The target is a Bola-like protein from Agaricomycetes.

Target sequence: MAIDLAALEQAIKAAIPVTHLEIEDQSSGCGENYAVLIVSEAFVGKTTLARHRMINELLKDQIAQMHAFSQKTYTPAQYAQLTKS

Starting binder: SVRDDVAWLTRRITEIAAMRPPEAAILNYKYLRSVLREGRAEEGSPKIRAQLSDTIRRIEGRIRALQ

Predicted complex (target, then binder):
């Protein structure tokens, strides 16, 4: 039960507009556990719960192919503020 | 919407409860807990904050039961 990092990246970029994307394989390259950091305009006006729900629904098939999935979601404005502090 | 968030949380918790090995369930419960904590921190409604707190406590209990 695993998914290639490139396949996960492609699925995310196909699903929403991406300003910045970081993907970490937390299973030492086995493709079983991923943490993603997603920066997107699609998150503007959405609560944290709504953002996570949106991504989990959009990537349902990909998440089903791995053991663990976690994410951090930012708008471009939020991410810009984070990198300045 | 709140209704959509509740439906998603309910479905996701059910999915996690069925995960094997139990280590996978623990990792996913911990992720969901972190999302709920962040959502609670931004939530202004006392009723909704209490509901999120209740959900967090249930998840914490499930993590303990698996460890």
């Amino acid at each position: 039960m695993a998914i290639d990092l490139a396949a996960l990246e492609q699925a995310i970029k196909a699903a929403i507009p991406v300003t910045h994307l970081e993907i970490e394989d937390q299973s030492s390259g086995c493709g079983e556990n991923y943490a993603v950091l997603i920066v997107s305009e699609a998150f503007v006006g959405k609560t944290t719960l709504a953002r996570h729900r949106m991504i989990n629904e959009l990537l349902k098939d990909q998440i089903a192919q791995m053991h663990a999935f976690s994410q951090k979601t930012y708008t471009p404005a939020q991410y810009a503020q984070l990198t300045k502090s | 919407s709140v209704r959509d968030d509740v439906a998603w949380l309910t479905r996701r918790i059910t999915e996690i409860a069925a995960m094997r090995p139990p280590e996978a369930a623990i990792l996913n419960y911990k992720y969901l807990r972190s999302v709920l904590r962040e959502g609670r921190a931004e939530e202004g409604s006392p009723k909704i904050r209490a509901q999120l707190s209740d959900t967090i406590r249930r998840i914490e209990g499930r993590i303990r039961a698996l460890q």

Nothing here rests on a binding experiment: every structure and outcome is computed.

## Variant 1: V35→R and E42→D

What do V35→R and E42→D, both in the binder's second helix, do to the starting design? They are predicted to weaken binding greatly. Originally, V35 rests against target H52, while E42 hydrogen-bonds to target T48, including its backbone. The variant cannot be placed reliably, so crowding by arginine and the shorter reach of aspartate are only possible causes. The starting design remains the template, the best so far and the base for further edits.

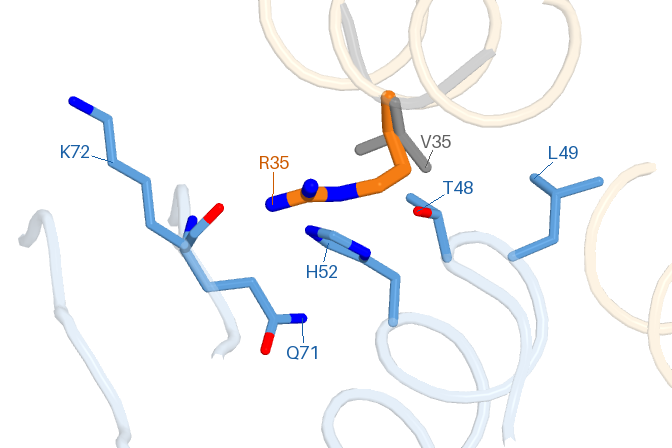
V35→R overlaid on the template's pose, with the old side chain gray, the new one orange, and target T48, L49, H52, Q71 and K72 blue. Only one of the repeated predictions is pictured each time, with dashes for its possible hydrogen bonds; the description keeps to bonds found in a majority of the models.

## Variant 2: D4→E

Does D4→E in the binder's first helix matter? The score is essentially unchanged. The longer acid keeps its contact with target R53 and adds a salt bridge, perhaps redundant because binder D5 already pairs with that arginine. The template keeps D4.

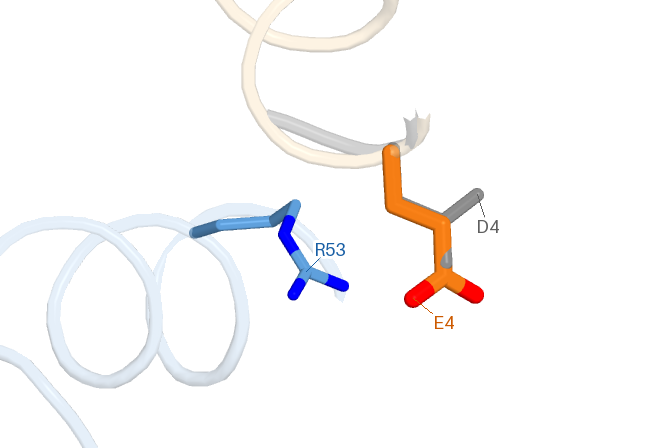
D4→E beside target R53.

## Variant 3: R12→H and L52→M

How does the binder fare with R12→H in helix 1 and L52→M in helix 3? It is far inferior by the score, and both edits are dropped. Histidine loses the arginine's faint contact with target N56 and I63, while methionine, like leucine, only grazes target L49. Elsewhere, binder N28 stops packing against target A68, and binder E38 loses its hydrogen bond to target T48, so the harm may be indirect.

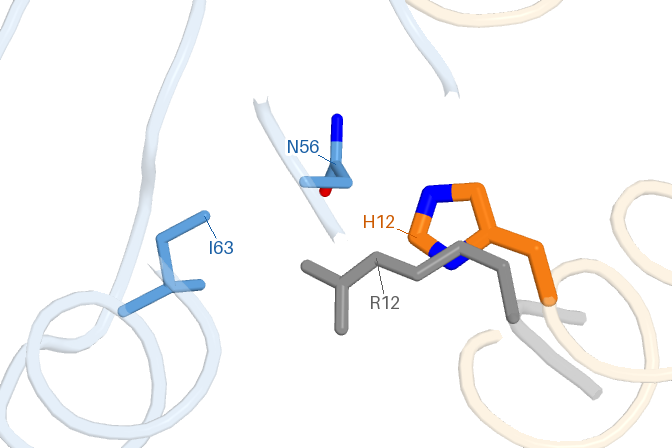
R12→H with target N56 and I63.

## Variant 4: V35→F

What follows from V35→F alone, in helix 2? Predicted binding weakens sharply, so V35 stays. The ring reaches target T48 and L49 as well as H52, but binder Y31 loses its packing against target H52 and its hydrogen bond to target Q71. A large side chain here seems to gain contacts at its neighbour's expense.

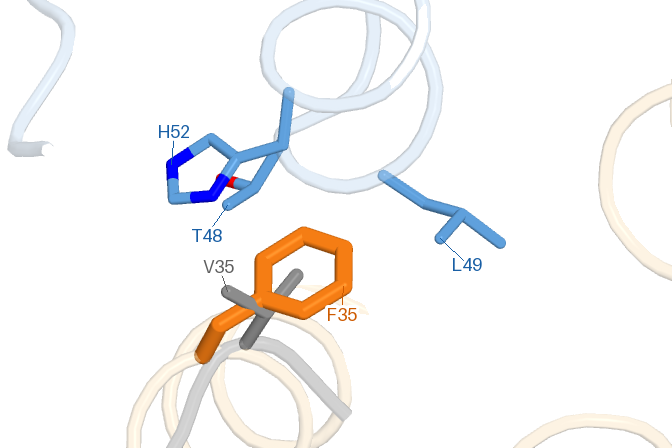
V35→F among target T48, L49 and H52.

## Variant 5: D5→P and E38→I

What about D5→P in helix 1 with E38→I in helix 2? This pair is much inferior by the score and is discarded. Proline gives up the salt bridge to target R53, and isoleucine touches target T48 without the former hydrogen bond. The bridge from binder R11 to target E57 also disappears. Lost charge pairing or a proline-distorted helix could be responsible, but neither edit is tested alone.

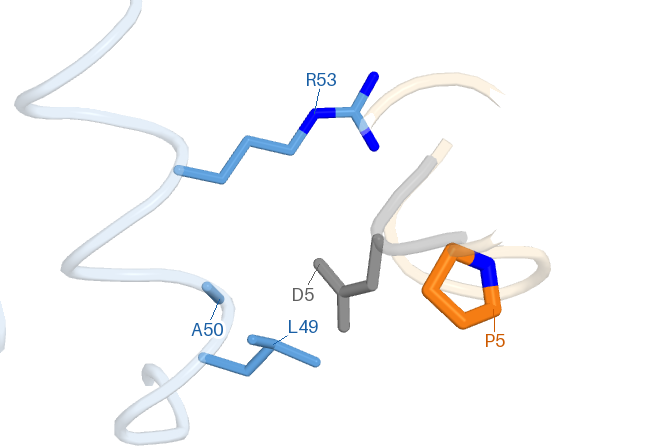
D5→P near target L49, A50 and R53.

## Variant 6: W8→S

How does helix 1 respond to W8→S? The edit is predicted to weaken binding substantially. Tryptophan spreads across target H52, R53 and N56, whereas serine reaches only R53. The binder also loses its salt bridge to target E57 and a hydrogen bond to target T48, suggesting that the broad ring steadies the surrounding interface. W8 is retained.

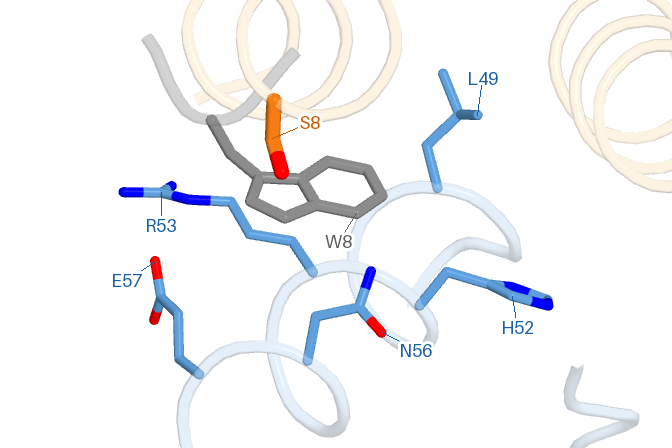
W8→S with target L49, H52, R53, N56 and E57.

## Variant 7: K30→E and Y31→H

Where do K30→E and Y31→H, neighbours in helix 2, leave the design? It is superior by the score and becomes the template. Position 30 has no lasting target contact before or after. Histidine keeps the tyrosine's packing against target S70 and Q71, leaves target H52, and hydrogen-bonds to the Q71 backbone. Binder W8 and L9 now reach target L49. The smaller ring may let the helices settle better, though a contribution from the charge reversal cannot be excluded.

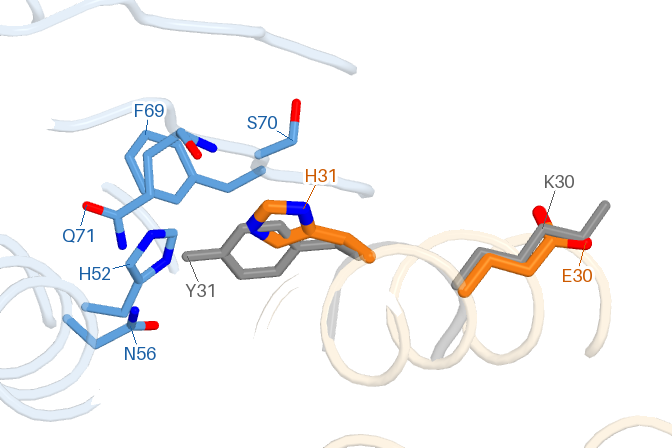
Y31→H and K30→E with target H52, N56, F69, S70 and Q71.

## Variant 8: W8→K and L9→F

What happens with W8→K and L9→F in helix 1? Expected binding is far weaker, and the template stands. There, W8 covers target L49, H52, R53 and N56, and L9 also meets target L49. The variant has no dependable modelled position. Lysine probably cannot replace the flat ring, and phenylalanine may add crowding.

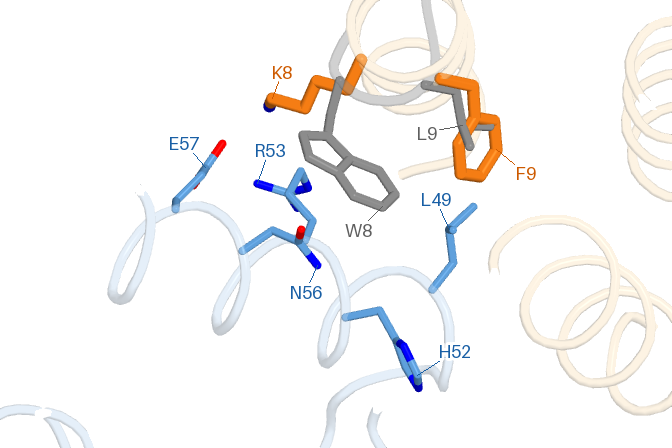
W8→K and L9→F overlaid on the template's pose, with target L49, H52, R53, N56 and E57.

## Variant 9: T10→A and E38→L

What is the effect of T10→A in helix 1 and E38→L in helix 2? Together they are predicted to strengthen binding, and both enter the template. Neither residue at position 10 steadily engages the target. E38 by now touches target T48 without a hydrogen bond, and leucine preserves that contact. Leucine may be easier to bury than a charge, and alanine may stabilize its helix, but the contacts alone do not explain the gain.

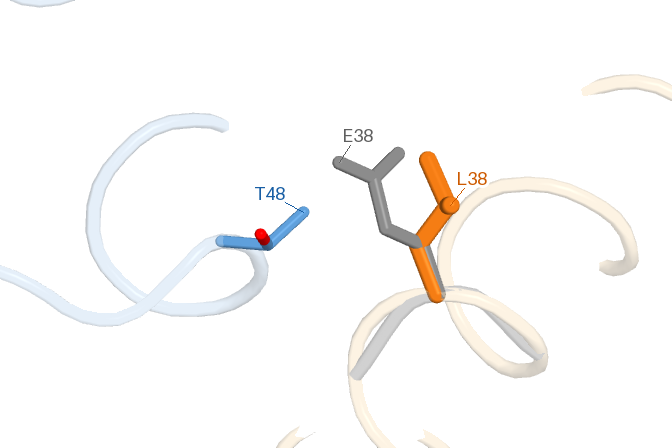
E38→L beside target T48.

## Variant 10: L27→Y and H31→Y

How do L27→Y and H31→Y in helix 2 compare with the template? The variant is markedly inferior by the score and is set aside. Y27 still meets target A68. Y31 adds a hydrogen bond to target H52 but stops packing against target Q71. Binder W8 loses target H52, and binder N28 loses its contacts with target A68 and F69. Two bulky rings may shift the helix out of position.

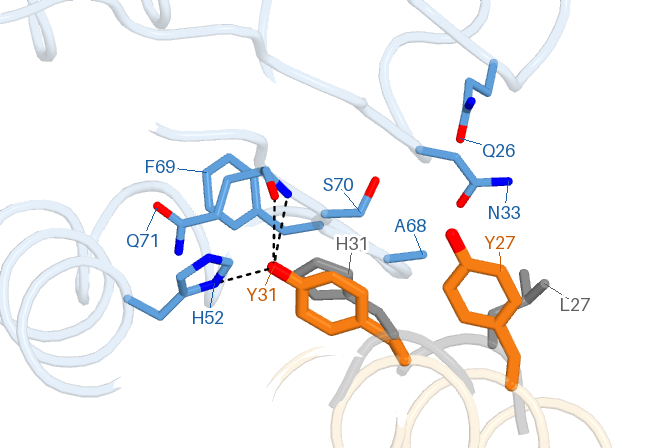
H31→Y and L27→Y with target residues including H52, A68, F69, S70 and Q71.

## Variant 11: D4→Q and N28→Y

What comes of D4→Q in helix 1 and N28→Y in helix 2? Modelled binding falls steeply, so neither is kept. In the template, D4 touches target R53, and N28 hydrogen-bonds to the backbone of target H67 and F69. No trustworthy arrangement emerges for the variant. Plausibly, tyrosine cannot fit where a small amide meets the backbone, although the edits are not separated.

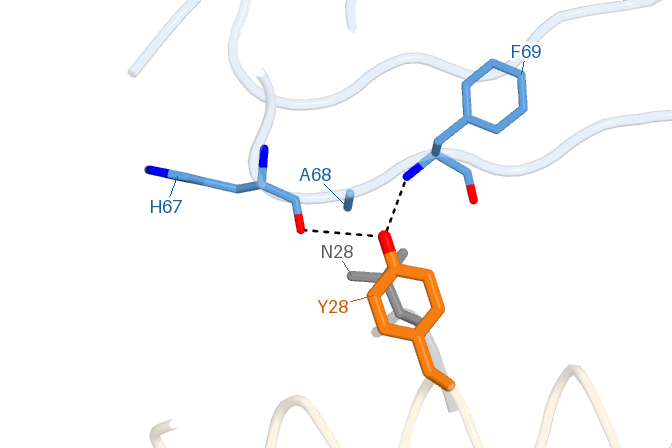
N28→Y with target H67, A68 and F69.

## Variant 12: W8→G and P21→K

Do W8→G in helix 1 and P21→K in the following loop change the picture? They make the design far inferior by the score, and both are rejected. Glycine removes the ring that covers target L49, H52, R53 and N56, while lysine replaces a proline that merely brushes target H67. The variant's placement is uncertain, but the W8→S result makes the missing ring the likelier cause.

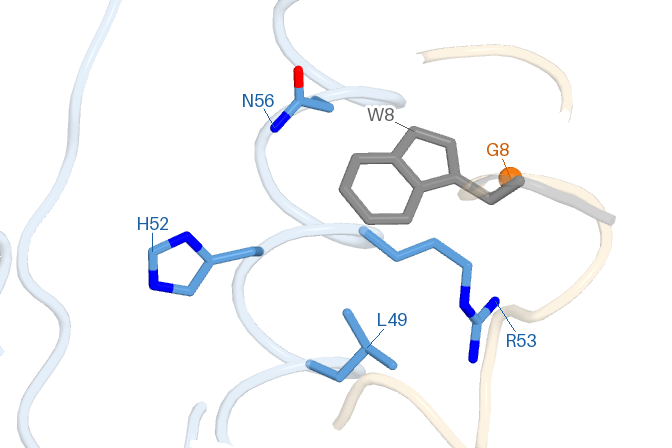
W8→G overlaid on the template's pose, with target L49, H52, R53 and N56.

## Variant 13: M19→Q

What does M19→Q do at the end of helix 1? It is predicted to strengthen binding and joins the template. Methionine skims target H67, whereas glutamine has no persistent partner. Binder W8 trades target L49 and H52 for E57, binder L9 picks up target H52 and R53, and binder N28 loses its bond to target F69. A polar residue may suit this peripheral site, or the repacking may supply the gain.

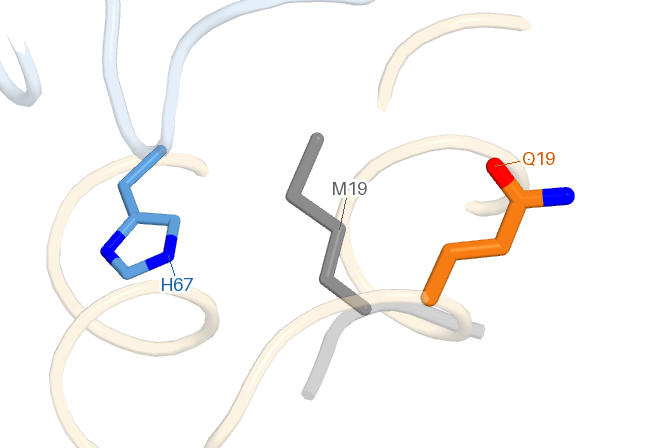
M19→Q near target H67.

## Variant 14: L27→I

Does L27→I in helix 2 make a difference? Predicted binding is about the same, so L27 stays. Both isomers lie against target A68, which apparently accepts either shape. Gains elsewhere, including backbone hydrogen bonds to target F69 and Q71, come with lost contact between binder V35 and target L49.

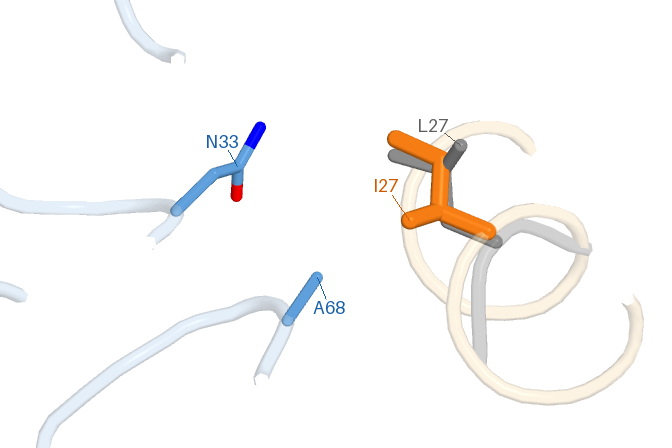
L27→I with target N33 and A68.

## Variant 15: L36→F and L52→V

How do L36→F in helix 2 and L52→V in helix 3 perform? The variant is level with the template by the score and is not adopted. Phenylalanine turns a glancing contact with target L49 into packing, while binder positions 52 and 35 lose touch with that leucine. These changes may cancel out.

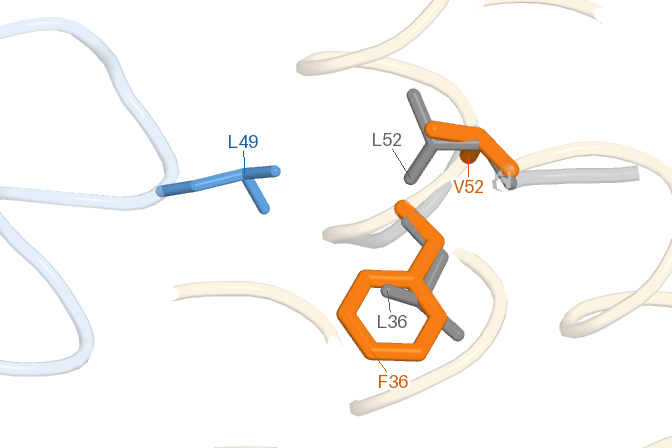
L36→F and L52→V around target L49.

## Variant 16: I13→L and L27→T

What results from I13→L in helix 1 and L27→T in helix 2? The score hardly moves, and the template is unchanged. Position 13 still only grazes target N56, and threonine maintains the contact with target A68. Backbone hydrogen bonds to target F69 and Q71 again appear as binder V35 leaves target L49, with no evident net benefit.

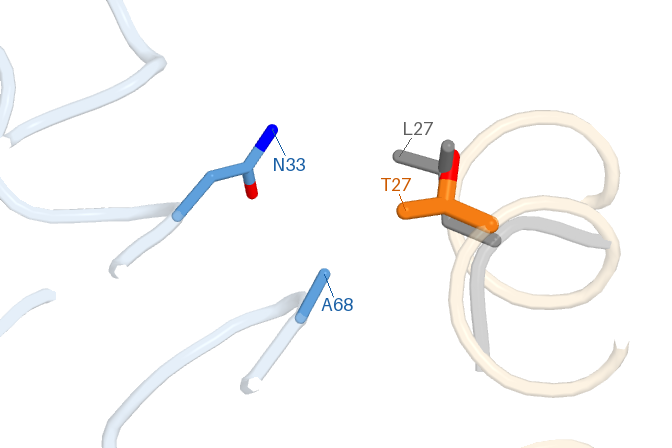
L27→T with target N33 and A68.

## What this target wants

The best design carries T10→A, M19→Q, K30→E, Y31→H and E38→L. It is far superior to the start by the score, and its interface is modelled with confidence.

Its sequence: SVRDDVAWLARRITEIAAQRPPEAAILNYEHLRSVLRLGRAEEGSPKIRAQLSDTIRRIEGRIRALQ

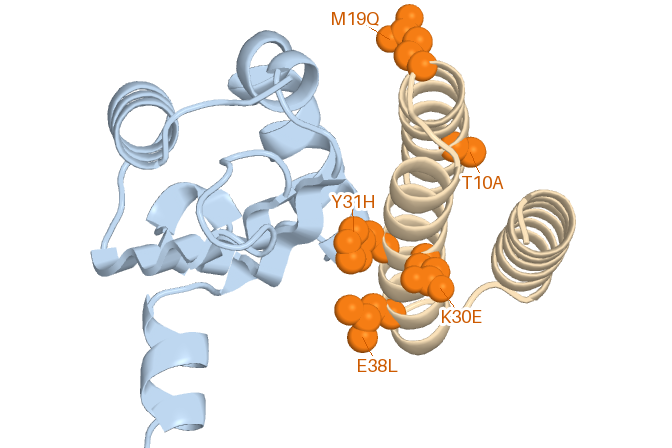
The whole final complex, with the target pale blue, the binder pale orange, and side chains that differ from the start as orange spheres.

On binder helix 1, the predictions favor a broad aromatic W8 against target R53, N56 and E57, with hydrophobic L9 against target L49, H52 and R53. Acidic D5 pairs with target R53. Binder R12 touches target K60, and binder R20, in the loop, hydrogen-bonds to the backbone of target A64 and M66, though no edit tests R20.

On binder helix 2, they favor compact side chains: the N28 amide at the backbone of target H67, H31 against target S70, and V35 against target L49 and H52. Target T48 takes nonpolar packing from binder L38 and hydrogen bonds from binder E42. Binder position 27 tolerates leucine, isoleucine or threonine, and position 19 does better with glutamine than methionine.

The predictions argue most directly against shrinking binder W8 or enlarging V35. Paired edits also cast doubt on proline at 5, histidine at 12, aspartate at 42, and tyrosine at 27, 28 or 31. An added contact is best judged together with what its neighbours lose.